# Reading a nanobody's interface with ribonuclease VapC, one substitution at a time

What stands out on this face of the target, ribonuclease VapC? D93, an acidic residue that shares a small patch of surface with two more acids, D5 and E36. VapC proteins are toxins that cut RNA. Around the acids lie the aromatic rings of Y92 and Y96, a nonpolar stretch including A6, L10, A40 and L43, and the basic residues R47, R90 and R113.

What meets this surface? A nanobody, which binds mainly through three loops, CDR1 to CDR3. In the starting design, R102 in CDR3 reaches the acids, F100 in CDR3 lies on the nonpolar stretch, and I33 in CDR1 rests on the target's I49 and I50.

How sure is any of this? Structures and binding effects alike are computed from models, and no experiment has tested them. Each mutant is compared with the baseline, the best design at that point. Numbering is sequential along each chain.

Target sequence: MLVLDANVVLPACASDDGFARFSGEPLAAPPLMWSEVMAALHLGLTRRIIDREGAELSLQRLEGCPISTRSPRSLRREAWRIADVLGMGRTYDAEYLALASLLGCRLVTLDGRLRRGADSLGFVIGPEELGR

Starting nanobody sequence: EVQLVESGGGLVQPGGSLRLSCAASGSIYNIQIMAWYRQAPGKGRELVAGIQTEDSINYADSVKGRFTISRDNAKNTLYLQMNSLRPEDTAVYYCAFIAFDRSKGGVVEYWGQGTLVTVSS

Modelled complex:
């Protein structure tokens, strides 16, 4: 089981086999991940950085990706607790951390600031650490 | 406040080449999408090239085959190699980054102040 950050999911949607590096693991994300990826993708289209054909392909890959949305009952309270413990001003990063904590699994992220800030939790990794 | 800074603009003859660079004045985390835009005098701002991954690049039709966008992820630096320049390429060139920053409420855009490119016969 792996929890995926939006910054891992969005680039994975840019290629046909972008999720292959996670094969053999059940994948999960909080509902927030979907909103973040959709917002970035649509903004990229609005700014014409991604053309309509490319945006449609990425959207199709997102819709078909092997990620299960998870929102356990205790998610909000655990996110609140983690944000307090780590001194976070907002709870958005803590939602990802809380989900990984509650599922007893690792969070995969490209966010170096998050990895350093949550290092004491012991379950936040980059994609380069997969298979370790 | 973090700002993007373009460099490499200038005056060049038609057929010449320039290389533009774009870097942040501080740390920007989770950069997902980078792009170059240009605005000629009296015209609207238009996309020149955008990059998400090395396999996901978009060029304006007017620059295909002449311009190459690239990025250095280790340095968070964006480049534009402009070859076979034409007078019609004269514009202020801007860079932009789209990033995830949850400390700022989610998806954030960063823009540069621009660098002037003049192609004059």
């Amino acid at each position: 089981m792996l929890v995926l950050d939006a910054n891992v999911v969005l680039p994975a949607c840019a290629s046909d086999d972008g999720f292959a590096r996670f094969s053999g693991e059940p994948l999960a994300a909080p509902p927030l991940m979907w909103s973040e990826v959709m917002a970035a993708l649509h903004l990229g289209l609005t700014r014409r950085i991604i053309d309509r054909e490319g945006a449609e392909l990425s959207l199709q890959r997102l819709e078909g990706c092997p990620i299960s949305t998870r929102s356990p009952r205790s998610l909000r309270r655990e996110a609140w607790r983690i944000a307090d413990v780590l001194g976070m001003g907002r709870t958005y990063d803590a939602e990802y951390l809380a989900l990984a904590s509650l599922l007893g699994c690792r969070l995969v992220t490209l966010d170096g600031r998050l990895r350093r800030g949550a290092d004491s939790l012991g379950f936040v990794i980059g994609p380069e650490e997969l298979g370790r | 406040e973090v700002q993007l800074v373009e460099s490499g603009g200038g005056l060049v003859q038609p057929g010449g080449s320039l290389r533009l660079s774009c870097a942040a004045s501080g740390s920007i985390y989770n950069i997902q999408i980078m792009a170059w835009y240009r605005q000629a005098p009296g015209k609207g701002r238009e996309l020149v090239a955008g990059i998400q991954t090395e396999d996901s690049i978009n060029y304006a039709d007017s620059v295909k085959g002449r311009f190459t966008i690239s990025r250095d992820n280790a340095k968070n630096t964006l480049y534009l190699q402009m070859n076979s320049l034409r007078p019609e390429d004269t514009a202020v060139y801007y860079c932009a980054f789209i990033a995830f920053d949850r400390s700022k409420g989610g998806v954030v855009e960063y823009w540069g102040q621009g660098t002037l490119v003049t192609v004059s016969s």

## CDR3 and CDR1 across the face

What is the effect of F100I+S103D, two substitutions in CDR3, on binding to the target?

Positive, by prediction, and the double mutant becomes the baseline. F100 touches A6, N7, L10, E36 and A40 on the target; I100 keeps only A6 and E36. At 103, the binder's backbone hydrogen bond to R90 survives the change, and D103 adds a salt bridge with R113, although it also sits near the like-charged D93. The new charge pairing may outweigh the lost packing, but the substitutions are made together, so neither can be given the credit.

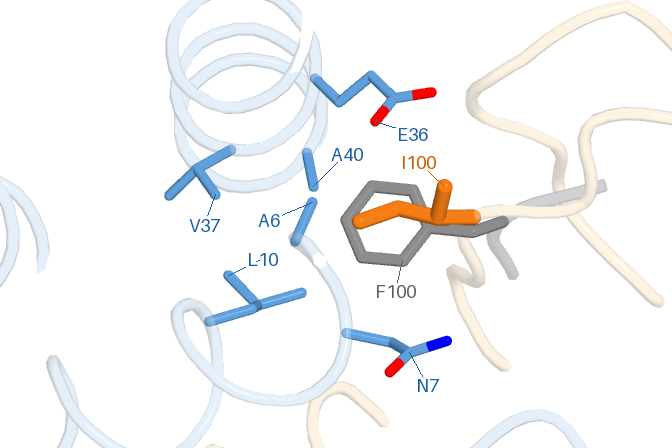
F100I in close-up, with the old side chain gray, the new one orange and target residues A6, N7, L10, E36, V37 and A40 blue. These views use one predicted model apiece and draw its polar contacts as dashes; the description keeps to bonds found in a majority of the models.

Is the Q32V mutant, changed in CDR1, affinity-enhancing, affinity-reducing or neutral toward the target?

Neutral, according to the model, so the baseline stays. Q32 lies against the target's P11, while V32 shifts to N7 and L10. Elsewhere, the binder's Q52 loses a hydrogen bond to S58, and N58 gains one to the backbone of I49. A plausible reading is that one modest contact replaces another, with neither the amide nor the small nonpolar side chain clearly preferred.

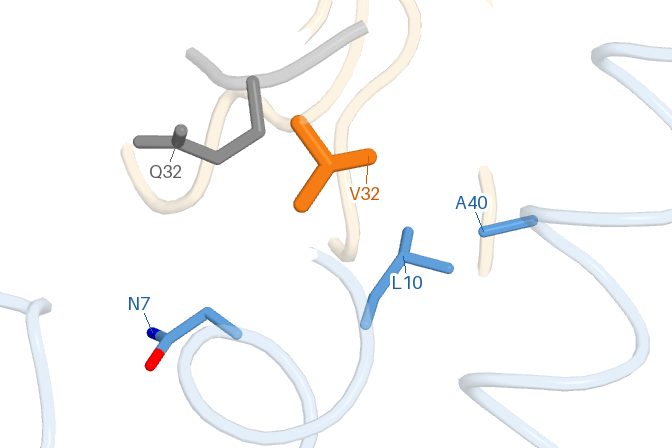
Q32V in close-up, with the old binder laid onto the new pose and target residues N7, L10 and A40 shown.

Does S27D+D101T, which adds an acid in CDR1 and removes one from CDR3, improve complementarity with the target?

No, predicted binding worsens, and the baseline is kept. S27 makes only marginal contact with the target's R113, whereas D27 forms a salt bridge with it. D101 starts with a salt bridge to that same arginine, and T101 has no lasting contact with the target. In effect, an acidic partner for R113 moves from one loop to the other. Those contacts alone don't explain the decline, and the paired changes can't be separated.

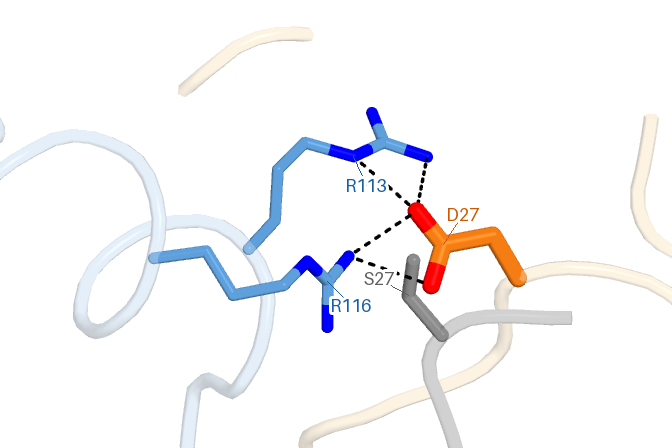
S27D in close-up, with target residues R113 and R116 shown.

## The acidic patch and its nonpolar border

If I100M+R102Q were made in CDR3, would the result be a stronger or weaker binder?

Much weaker, the model predicts, so the baseline remains. M100 reaches A6, N7 and L10 on the target, where I100 touches A6 and E36. R102 makes salt bridges with D5, E36 and D93, a hydrogen bond to Y96, and contacts with both nearby tyrosines. Q102 keeps a hydrogen bond to E36 and contact with Y92 and D93. Glutamine has no charge to pair with the acids, which probably hurts, though M100 may contribute too.

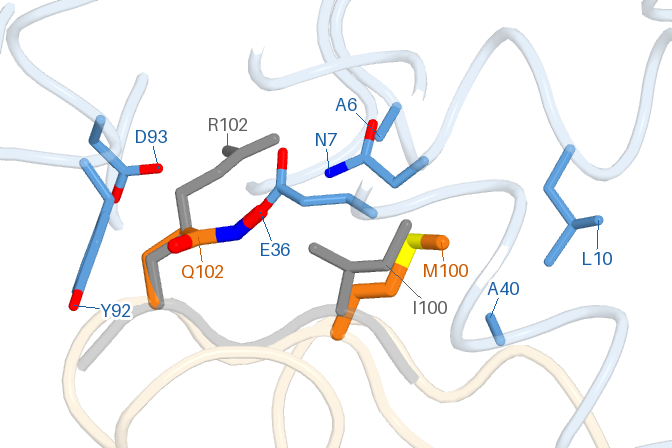
R102Q+I100M in close-up, with target residues A6, N7, L10, E36, A40, Y92 and D93 shown.

Does I100N alone give the binder better affinity for the target than the baseline has?

No, the predicted affinity is far poorer, and I100 stays. The isoleucine rests on the target's A6 and E36. N100 gains a hydrogen bond to E36 and still touches it, but gives up A6. The likely problem is polarity: an amide is a poor substitute for an aliphatic side chain beside a nonpolar surface, and the added hydrogen bond doesn't appear to compensate.

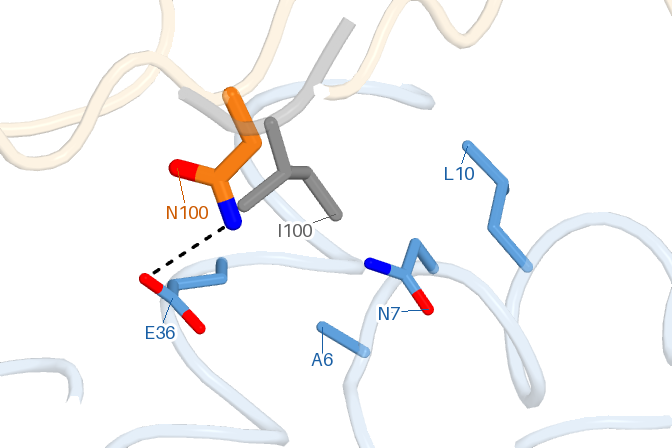
I100N in close-up, with target residues A6, N7, L10 and E36 shown.

What does I98R, also in CDR3, do to binding?

Its effect is strongly negative in the prediction, and the baseline is unchanged. I98 nestles against A40, L43 and I49 of the target, all nonpolar. For R98 the model offers no placement reliable enough to describe, so its new contacts can't be read. A long, charged side chain is probably a poor match for that greasy surface.

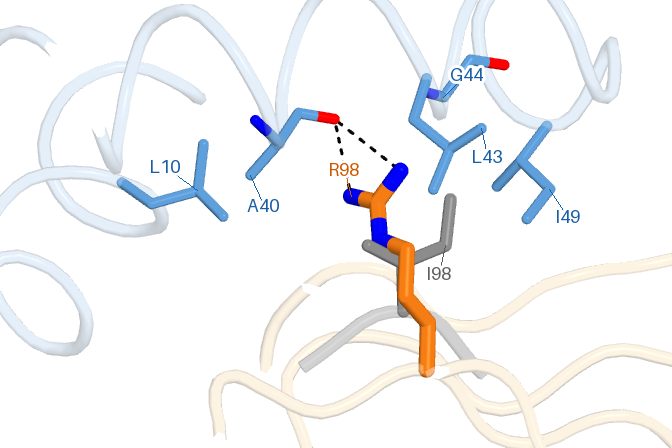
I98R in close-up, with target residues L10, A40, L43, G44 and I49 shown.

How would the I100V+R102K mutant be classed: affinity-enhancing, affinity-reducing or neutral?

Strongly affinity-reducing, by prediction, so the baseline holds. V100 keeps contact with the target's E36 but loses A6. K102 preserves the salt bridges with D5, E36 and D93 and the contacts with Y92 and Y96, losing only the hydrogen bond to Y96. These differences look too small to explain so large a drop. Valine is smaller than isoleucine, and lysine is not a perfect stand-in for arginine, but the pair doesn't show which matters more.

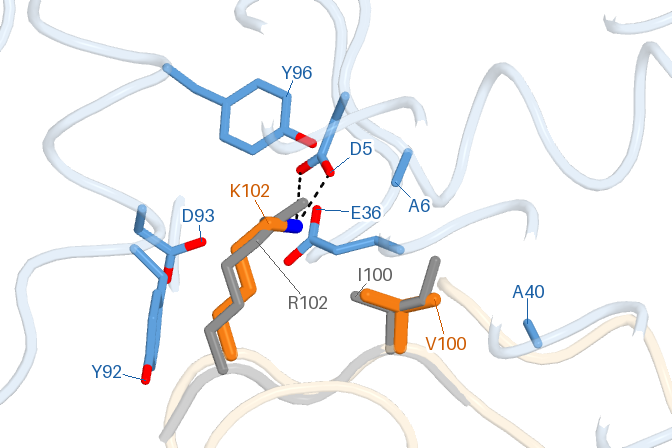
R102K+I100V in close-up, with target residues D5, A6, E36, A40, Y92, D93 and Y96 shown.

## The basic edges: R47, R90 and R113

Does E109Q, near the end of CDR3, improve complementarity with the target?

No, predicted binding is essentially unchanged, and the baseline stays. E109 forms a salt bridge with the target's R47 and also touches L43. Q109 loses the charge and the contact with L43, but keeps hold of R47 through a hydrogen bond. The polar contact that remains may be enough here, making a full negative charge unnecessary.

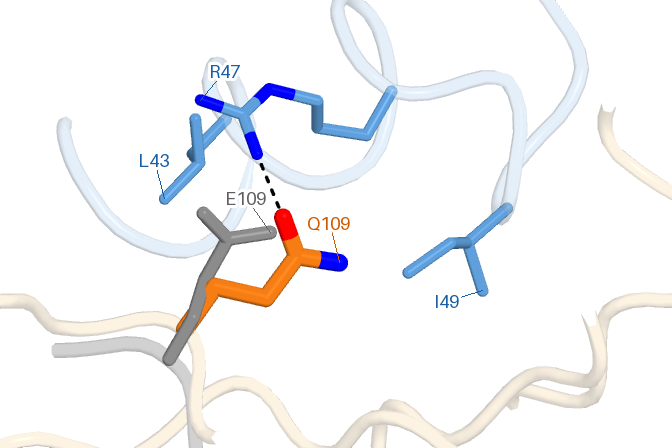
E109Q in close-up, with target residues L43, R47 and I49 shown.

Would D101F+D103E, both in CDR3, make a stronger or weaker binder?

Weaker, by the model's estimate, so the baseline is retained. D101 and D103 each form a salt bridge with the target's R113. F101 scarcely meets that arginine, and E103 loses its salt bridge despite keeping its negative charge. The backbone hydrogen bond from position 103 to R90 persists, as does the closeness to D93. Losing both charge pairings with R113 is a reasonable explanation, but the two substitutions share the result.

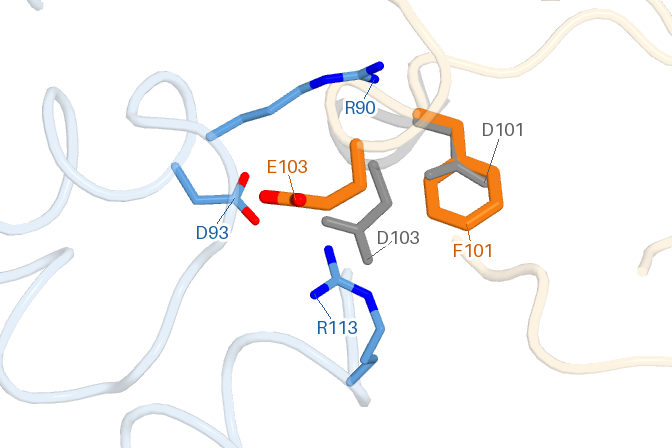
D103E+D101F in close-up, with target residues R90, D93 and R113 shown.

Does Y29H, in CDR1, give better predicted affinity than the baseline?

No, about equal affinity is expected, and Y29 stays. The tyrosine lies against L110 and D111 of the target; H29 turns to R113, with a hydrogen bond and direct contact. Nearby, the binder's N30 gains a hydrogen bond to D111, while Q52 loses contact with A14 and its hydrogen bond to S58. The gains and losses may roughly cancel.

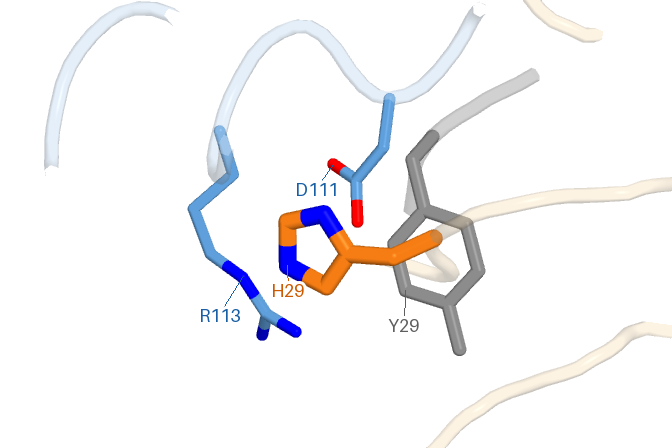
Y29H in close-up, with the old binder laid onto the new pose and target residues D111 and R113 shown.

## From the acidic patch to D111

What is the effect of R102Y, in CDR3, on binding?

Strongly negative, by prediction, and R102 remains in the baseline. Y102 makes a hydrogen bond to the target's D5 and touches D5, E36, Y92, D93 and Y96. Contact is therefore still extensive, but the salt bridges with D5, E36 and D93 are gone. The likely cost is charge: a neutral aromatic side chain can't balance a cluster of acids as arginine can.

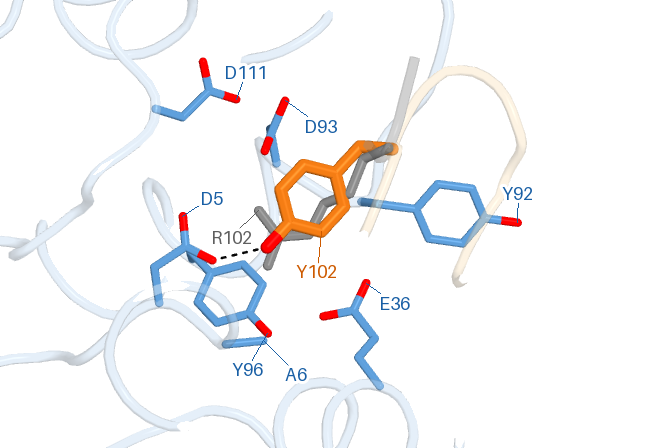
R102Y in close-up, with target residues D5, A6, E36, Y92, D93, Y96 and D111 shown.

Is Y29R, in CDR1, affinity-enhancing, affinity-reducing or neutral?

Affinity-enhancing, by prediction, and this mutant becomes the baseline. In place of Y29's contact with L110 and D111, R29 forms salt bridges with the target's D93 and D111. It also lies against R113, whose matching positive charge is a potential drawback. Attraction to the two acids probably outweighs that repulsion. The binder's N30 also gains contact with D111, while Q52 loses some of its own.

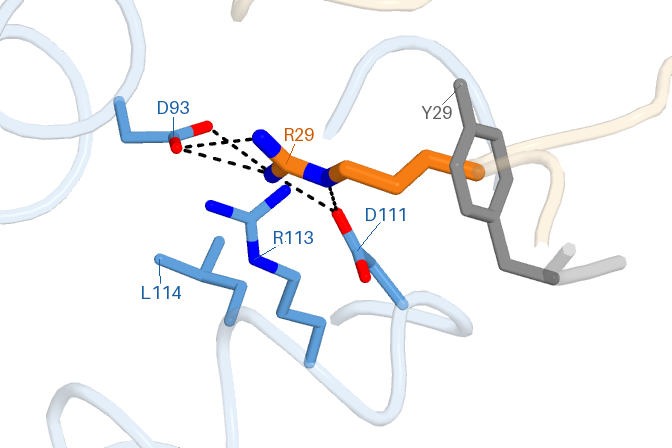
Y29R in close-up, with the old binder laid onto the new pose and target residues D93, D111, R113 and L114 shown.

## The I49–I50 loop and back to the acids

Does I33L, in CDR1, improve complementarity with the target?

Yes, predicted binding improves, and L33 joins the baseline. I33 rests on the target's I49, while L33 touches both I49 and I50. The binder's L47 loses contact with I49, and N58 loses its hydrogen bond to the backbone of that residue. Leucine is as nonpolar as isoleucine but differently branched, so a slightly better fit of shape is a fair guess.

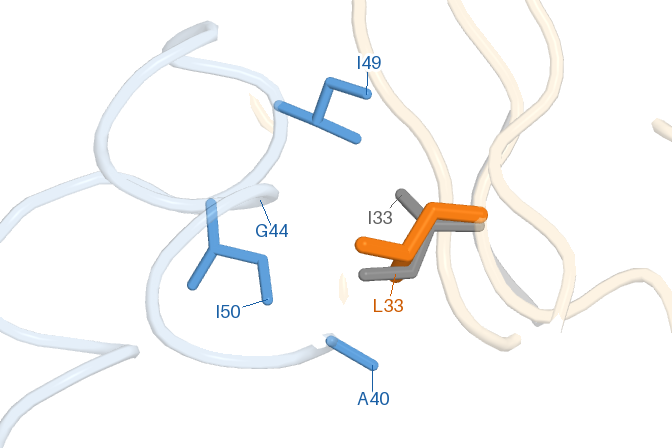
I33L in close-up, with target residues A40, G44, I49 and I50 shown.

Would R102S, in CDR3, produce a stronger or weaker binder?

Weaker, the model suggests, so R102 is kept. S102 makes a hydrogen bond to the target's E36 and touches Y92. It loses the arginine's salt bridges with D5, E36 and D93, along with its contacts to Y96. Serine is probably too short, and lacks the charge, to do the same job.

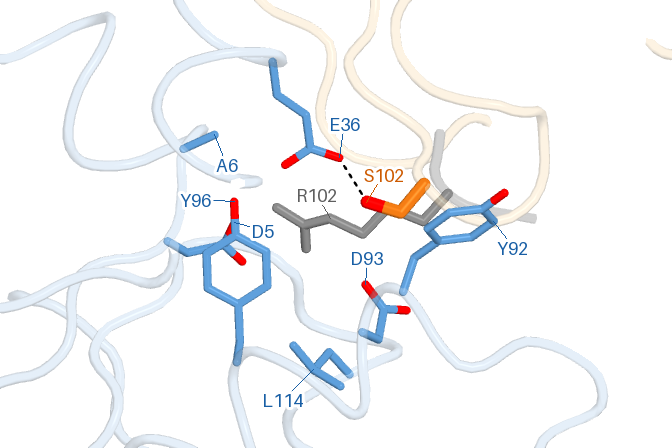
R102S in close-up, with target residues D5, A6, E36, Y92, D93, Y96 and L114 shown.

Does L33R, in CDR1, give better affinity for the target than the baseline?

No, poorer affinity is predicted, and L33 stays. R33 still touches I49 and I50 on the target, so the contact itself isn't lost. Elsewhere, the binder's Q52 gives up its hydrogen bond to the backbone of L10. Placing a positive charge against two isoleucines is the likeliest difficulty.

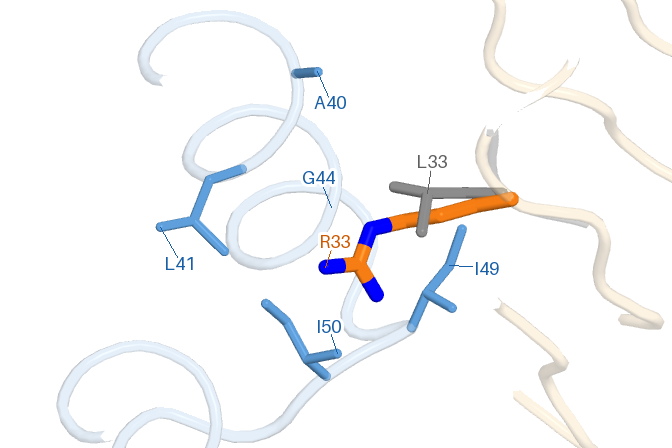
L33R in close-up, with target residues A40, L41, G44, I49 and I50 shown.

## The resulting design

Which design is best overall? The one carrying Y29R+I33L+F100I+S103D, with a large predicted improvement over the starting nanobody.

Final nanobody sequence: EVQLVESGGGLVQPGGSLRLSCAASGSIRNIQLMAWYRQAPGKGRELVAGIQTEDSINYADSVKGRFTISRDNAKNTLYLQMNSLRPEDTAVYYCAFIAIDRDKGGVVEYWGQGTLVTVSS

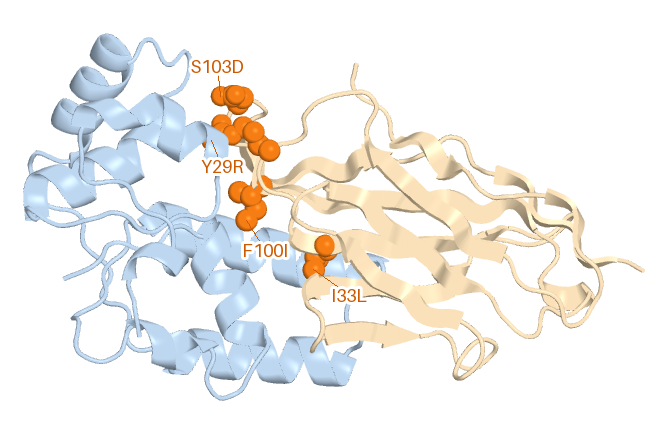
The whole final complex, with the target pale blue, the binder pale orange and the side chains that differ from the start shown as orange spheres.

## What this target wants from a binder

Which position matters most at the acids? The predictions favor arginine at 102, facing D5, E36 and D93. Tyrosine and serine each fare worse on their own, even though both keep some contact. Glutamine and lysine were tried only alongside changes at 100, so their own costs remain uncertain. At 29, arginine is favored over tyrosine, which performs about as well as histidine.

What suits the nonpolar surfaces? Aliphatic side chains: isoleucine at 98 and 100, and leucine at 33. Arginine is disfavored at 98 and 33, as is asparagine at 100. The preference for isoleucine over phenylalanine, methionine or valine at 100 is less certain, because each comparison included another substitution.

What about the basic edges? Aspartates at 101 and 103 can pair with R113, and the predictions favor keeping both, though no single substitution isolates either. At 109, glutamate and glutamine serve R47 about equally well. Position 32 is similarly tolerant, accepting glutamine or valine.

What should a designer avoid? Uncharged replacements for R102, charge against the nonpolar patches, and the assumption that more contact means tighter predicted binding. Y102 touches much of the acidic patch and still falls far behind.